# Mutations in a nanobody designed against a Pseudomonas tail tube protein

The starting design was a 122-residue nanobody that sat against strands and an adjoining loop of a Pseudomonas tail tube protein. All structures and outcomes here were computed, and none was tested experimentally.

Target sequence: MQTTTKEEAFSRAMRVTLGVKANGGSVAVQIKMGDAWVTTDTFWNDGAYQLNIPLATVRFVPAGGAAFEVFA

Starting design: QVQLQESGGGSVQAGGSLKLSCAASGRTLSIYFIGWFRQAPGQDREFVATITLSGNTKYADSVKGRFTISRDNAKNTGYLQMNSLKPEDTAVYYCAAAEDGAGPDDSEYDYWGQGTQVTVSS

Here is the predicted structure of the unmutated complex.
């Protein structure tokens, strides 16, 4: 499980599974648009979530003690 | 750009239920995070619930298990189902929307409705 921001440049659009252990915090999913990051979703609850990832640079931002794992 | 209008408020006895609606116009609601907040006279505005684009939710501890936030993008409307109402739920309820991710912090919401009064008597 990861507890720090993970940035990944996806080489194609794909579906991934995001596993979340919230621990009272959250995991944000952000896409890079120019020089800015835009939050497209936030997960406050434990679970496994199917995400449709675009051909883009994406980062997963944990906060407040949250942890995550990305499965392709 | 998006205009929000709340409805469904009113007076109800303790233990009762109400369903609030948040109708959007000008833009489709499907591109916004939706939040519900409330404010009683003389109190600060308080977070109630939020729902993301994909349907992930967060609730204030004071309403968890009693209130349910939802959205119907086809009707361009958000909802707050309020069950097991208590006198302390009495407040003006506000719907809010955000384009760039939002949670319990009211400063993250860009667009606000005018509010609908909920009064719960014992």
């Amino acid at each position: 499980m990861q507890t720090t921001t993970k940035e990944e440049a996806f080489s194609r659009a794909m579906r991934v599974t995001l596993g979340v252990k919230a621990n009272g915090g959250s995991v944000a999913v952000q896409i890079k648009m120019g020089d800015a990051w835009v939050t497209t979703d936030t997960f406050w609850n434990d679970g496994a979530y199917q995400l449709n990832i675009p051909l883009a640079t994406v980062r997963f931002v944990p906060a407040g003690g949250a942890a995550f794992e990305v499965f392709a | 750009q998006v205009q929000l209008q709340e409805s469904g408020g009113g007076s109800v006895q303790a233990g009762g239920s109400l369903k609030l609606s948040c109708a959007a116009s000008g833009r489709t609601l499907s591109i916004y995070f939706i939040g519900w907040f409330r404010q009683a006279p003389g109190q600060d505005r308080e977070f109630v619930a939020t729902i993301t684009l994909s349907g992930n939710t967060k609730y204030a501890d004071s309403v968890k298990g009693r209130f349910t936030i939802s959205r119907d993008n086809a009707k361009n409307t958000g909802y707050l189902q309020m069950n097991s109402l208590k006198p302390e739920d009495t407040a003006v309820y506000y719907c809010a929307a955000a384009e760039d991710g939002a949670g319990p912090d009211d400063s993250e919401y860009d667009y606000w409705g005018q509010g609908t009064q909920v009064t719960v008597s014992s």

Numbering is sequential along each chain, not by an antibody scheme. The binder's CDR2 loop supplied most of the interface: Thr52, Ser54 and Asn56 hydrogen-bonded to target Asp41, while Thr50, Thr52 and Lys58 lay against target Trp44. In CDR1, Phe33 rested on target Thr40 and Asp41, and in CDR3, Asp100 met target Val38 and Thr39. Each variant carried mutations in the binder and was compared with the reference, the best design up to that point.

1. The variant p.Asn56His/p.Asp100Ser ranked lower than the starting design. Asn56 had hydrogen-bonded to target Asp41 and the Thr42 backbone, and Asp100 to the target's Thr39 backbone. The variant could not be placed reliably; either mutation may have disturbed these bonds.

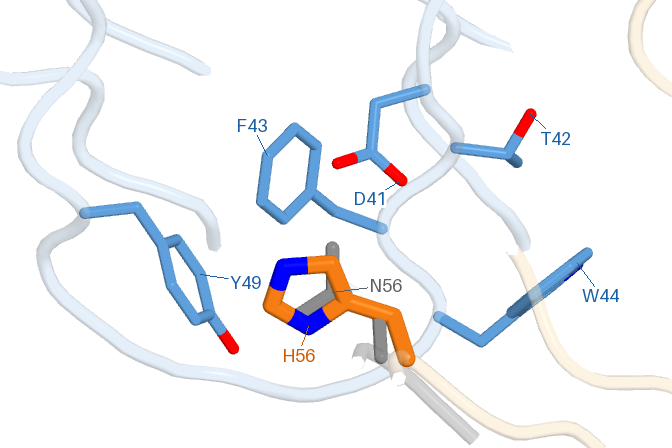
Close-up of p.Asn56His, with the old side chain gray, the new one orange, and target Asp41, Thr42, Phe43, Trp44 and Tyr49 blue. Dashes in these pictures mark polar contacts in a single prediction; a bond that most other predictions lack is treated as absent in the text.

2. With p.Thr52Ile/p.Asp100Ser, the design ranked lower. Isoleucine lacks the hydroxyl through which Thr52 had bonded to target Asp41, a plausible cost. However, the new contacts were uncertain, and the effect of Ser100 could not be separated.

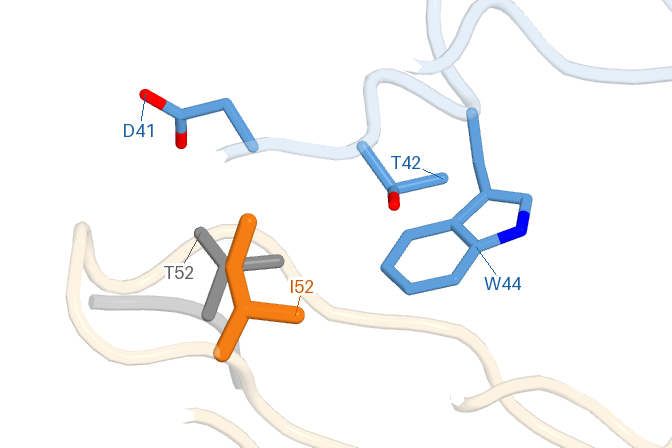
Mutation p.Thr52Ile beside target Asp41, Thr42 and Trp44.

3. The single mutation p.Gly101Val lowered the ranking. Gly101 had only grazed target Thr39, and no dependable pose emerged with valine. A branched side chain may have crowded this spot or restricted the CDR3 backbone.

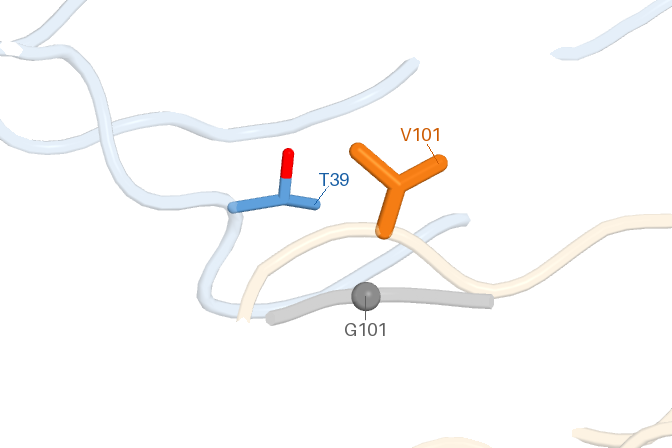
Mutation p.Gly101Val near target Thr39.

4. The pair p.Phe33Ile/p.Thr52Phe ranked far lower. It removed the ring lying on target Thr40 and Asp41 and replaced a small hydrogen-bond partner of Asp41 with a bulky, nonpolar one. Either change could explain why the binder had no clear placement.

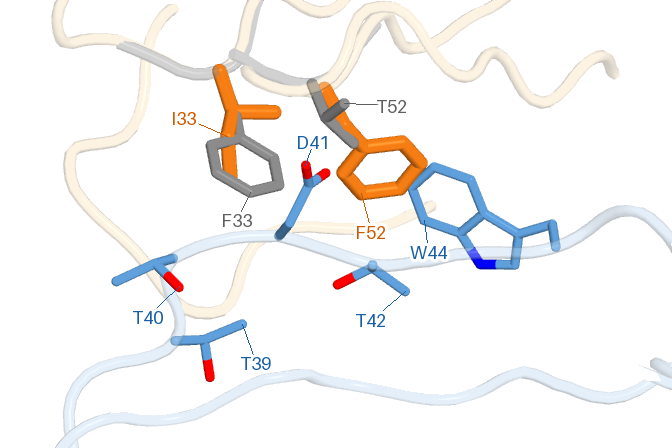
Mutations p.Phe33Ile/p.Thr52Phe laid onto the reference pose, with target Thr39 to Thr42 and Trp44.

5. A large drop in rank followed p.Thr50Leu/p.Gly101Tyr. Thr50 had packed against target Trp44, and Gly101 had brushed target Thr39. Both replacements were larger, suggesting crowding, although the modelled complex was too uncertain to show it.

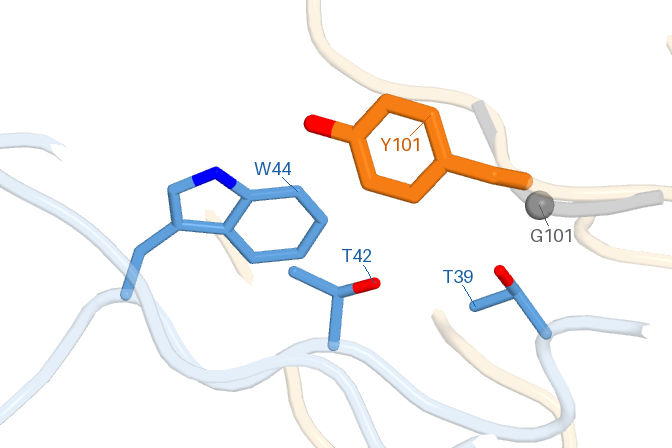
Mutation p.Gly101Tyr with target Thr39, Thr42 and Trp44.

6. The variant p.Ser54Asp/p.Lys58Pro ranked far below the reference. Ser54 had hydrogen-bonded to target Asp41, which another carboxylate would probably repel. Proline removed the long side chain that had lain on target Trp44 and may also have strained the backbone. No trustworthy pose distinguished these explanations.

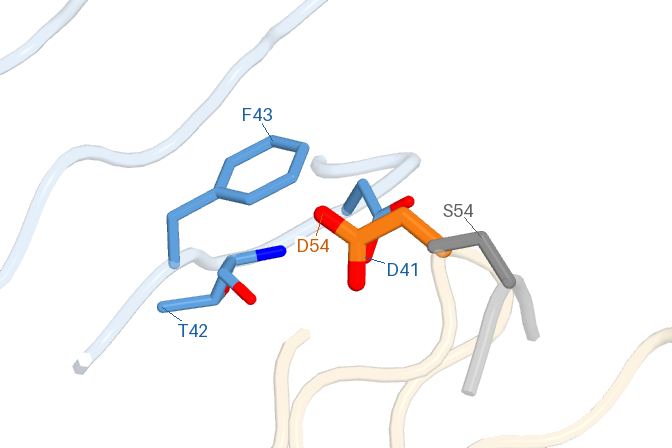
Mutation p.Ser54Asp superimposed on the reference pose, with target Asp41, Thr42 and Phe43.

7. On its own, p.Asn56Thr ranked far lower. Asn56 had bridged target Asp41 and the Thr42 backbone while resting against Phe43, and without it the binder's position became uncertain. Threonine is polar, but shorter and branched, and probably could not reproduce the amide's reach and geometry.

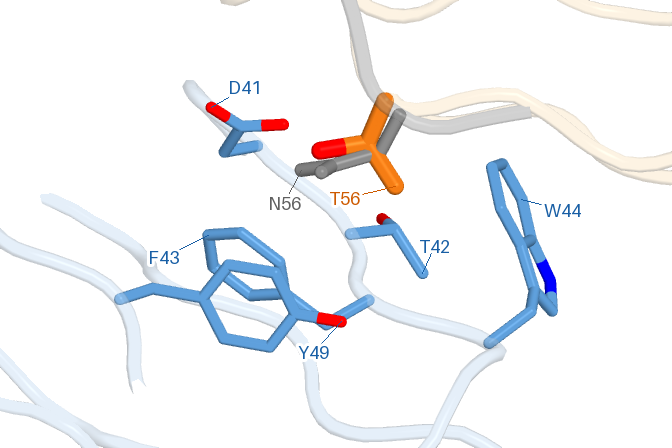
Mutation p.Asn56Thr among target Asp41 to Trp44 and Tyr49.

8. Combining p.Leu53Gln/p.Asp100Leu gave a lower rank. Leu53 had made only marginal contact with target Thr40, whereas Asp100 had bonded to the target's Thr39 backbone, as a leucine side chain cannot. That loss was a possible cause, but the mutations were not separated and the new contacts were unresolved.

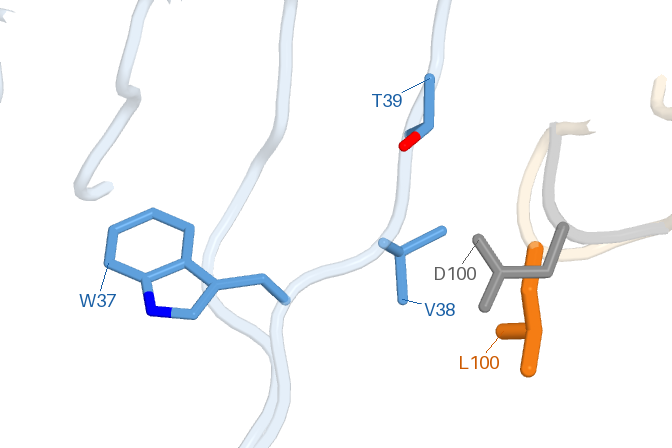
Mutation p.Asp100Leu beside target Trp37, Val38 and Thr39.

9. The mutation p.Phe33Tyr ranked higher, and this variant became the reference. Phe33 had packed against target Thr40 and Asp41; Tyr33 lay against Asp41 and Thr42 and hydrogen-bonded to the side chain and backbone of Thr42. In this background, the benefit probably came from adding a hydroxyl suited to the polar strand while keeping the ring.

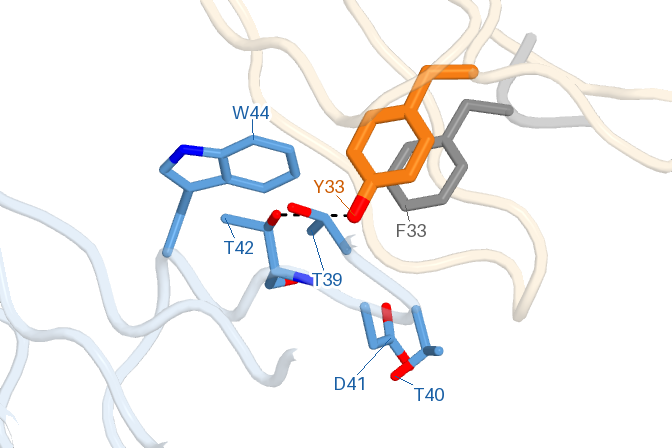
Mutation p.Phe33Tyr with target Thr39 to Thr42 and Trp44.

10. The variant p.Tyr33Phe/p.Ala102Met ranked lower. It removed the hydroxyl bonded to target Thr42 and enlarged a residue that had skimmed target Trp44, leaving no reliable pose. Undoing the preceding gain could have been enough, so methionine's effect remained unclear.

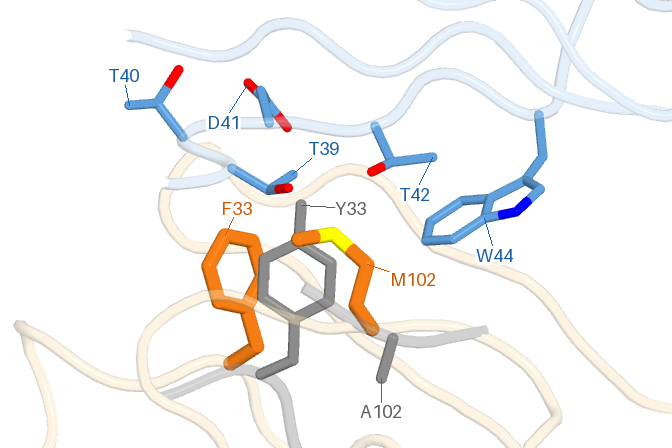
Mutations p.Tyr33Phe/p.Ala102Met near target Thr39 to Thr42 and Trp44.

11. With p.Asp106Glu, the ranking was essentially unchanged, and the mutation was not kept. Neither residue contacted the target consistently, which fitted the indifference to a longer side chain of the same charge.

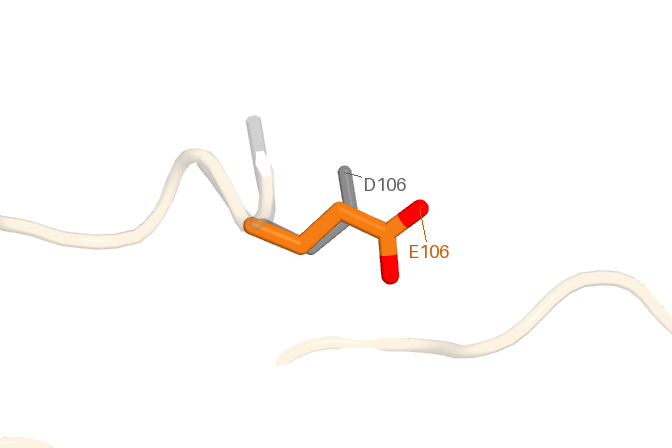
Mutation p.Asp106Glu, with no target residue near enough to draw.

12. The pair p.Ser54Gln/p.Asn56Ala ranked far lower. Both original residues had hydrogen-bonded to target Asp41. Alanine's side chain cannot do so, and glutamine may have been too long for serine's place, although the variant could not be positioned with confidence.

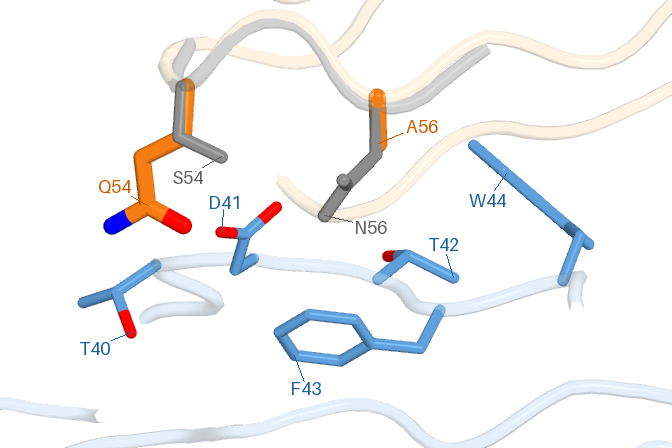
Mutations p.Ser54Gln/p.Asn56Ala laid onto the reference pose, with target Thr40 to Trp44.

13. The variant p.Leu53Trp/p.Thr57Val ranked far higher, and both mutations were carried forward alongside Tyr33. Leu53 had scarcely reached target Thr40, and Trp53 had no persistent target contact. Val57 kept the bond that the Thr57 backbone had made to target Asn45, while binder Tyr33 gained packing against target Trp44. These contacts did not readily explain so large a gain. A better-shaped CDR2 was one possibility, but neither mutation could be credited alone.

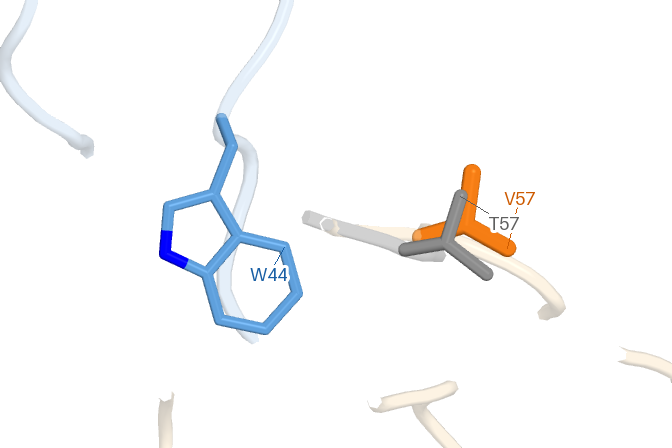
Mutation p.Thr57Val near target Trp44.

14. The mutation p.Glu99Ala ranked lower than the new reference. Glu99 had lightly touched target Val38 and Thr39, and Ala99 made no steady contact. So small a difference explained little; glutamate may instead have supported the shape of CDR3.

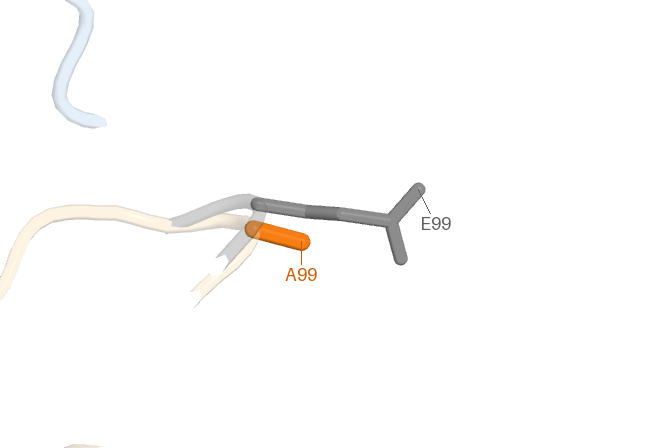
Mutation p.Glu99Ala, with no target residue within drawing distance.

15. Introducing p.Tyr33Asn/p.Ser54Asn sent the design far lower. Tyr33 had packed against target Thr40, Asp41 and Trp44 and bonded to Thr42 and the adjacent backbone, while Ser54 had bonded to Asp41. No convincing pose remained, suggesting that polarity alone could not replace the ring, the compact serine, or both.

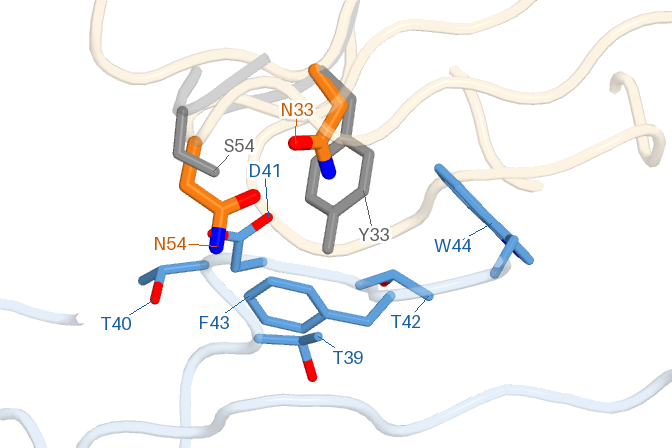
Mutations p.Tyr33Asn/p.Ser54Asn superimposed on the reference pose, with target Thr39 to Trp44.

16. Alone, p.Tyr33Phe ranked about level with the reference, which kept tyrosine. Phe33 lost the hydrogen bonds to target Asp41 and Thr42 but packed along Thr39 to Thr42 and against Trp44. With binder Trp53 and Val57 present, ring packing apparently sufficed, and the hydroxyl mattered less than in variant 9.

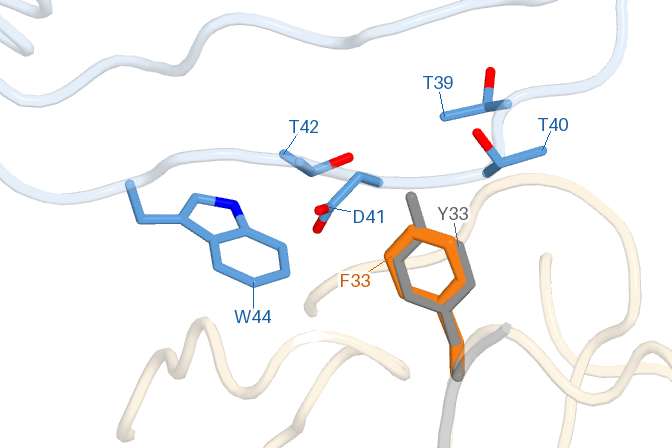
Mutation p.Tyr33Phe beside target Thr39 to Thr42 and Trp44.

17. The variant p.Tyr32Ser/p.Gly103Ala ranked far lower. Tyr32 had rested on target Thr40 and Gly103 had grazed target Trp44; neither replacement held a steady contact. Binder Asp100 gained a hydrogen bond to target Thr39, but binder Tyr33 lost its bond to the target's Asp41 backbone. Lost aromatic packing, a more constrained CDR3, or both may have been responsible.

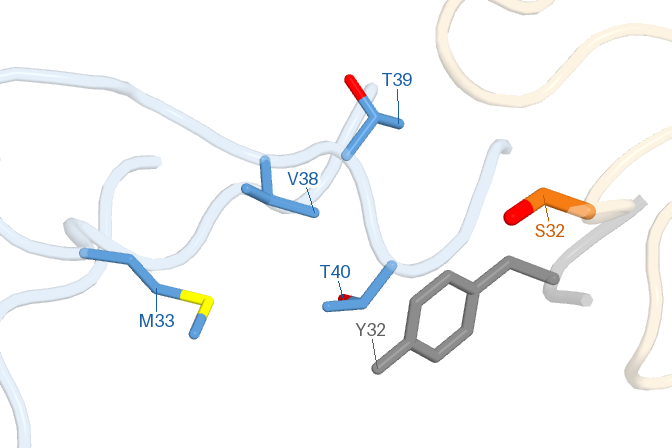
Mutation p.Tyr32Ser with target Met33, Val38, Thr39 and Thr40.

The best design overall was variant 13, carrying p.Phe33Tyr/p.Leu53Trp/p.Thr57Val. It ranked far higher than the starting design, and its interface was predicted with moderate confidence.

Final design: QVQLQESGGGSVQAGGSLKLSCAASGRTLSIYYIGWFRQAPGQDREFVATITWSGNVKYADSVKGRFTISRDNAKNTGYLQMNSLKPEDTAVYYCAAAEDGAGPDDSEYDYWGQGTQVTVSS

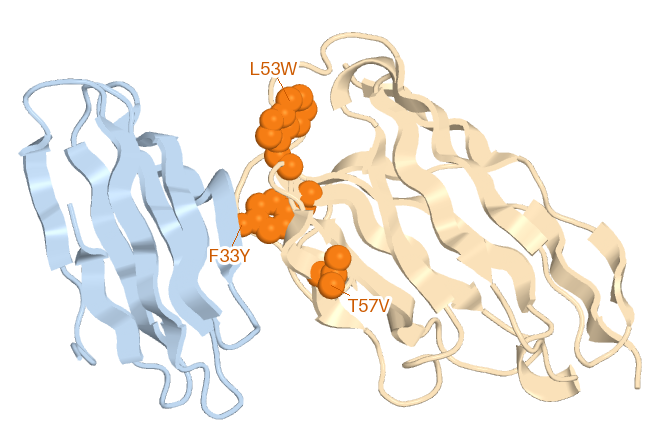
The whole final complex, with the target pale blue, the binder pale orange, and the side chains changed by p.Phe33Tyr/p.Leu53Trp/p.Thr57Val as orange spheres.

Against this target, the predictions favored compact, neutral hydrogen-bond donors around target Asp41: binder Thr52, Ser54 and Asn56, with the most direct evidence for Asn56. They also favored an aromatic ring at binder position 33, where tyrosine ranked above or level with phenylalanine depending on the background. Binder Tyr32 covered target Thr40, binder Thr50 and Lys58 packed against target Trp44, and binder Asp100 and the Gly101 backbone bonded to the target's Thr39 backbone. Binder Glu99 and the Trp53 and Val57 pair were preferred despite little side-chain contact with the target.

The predictions argued against threonine at binder position 56, alanine at 99 and bulk at 101. On the less direct evidence of paired mutations, they also disfavored larger residues at 50, 52 and 54, a negative charge beside target Asp41, proline at 58, replacement of Asp100 or Gly103, and loss of the ring at 32 or 33.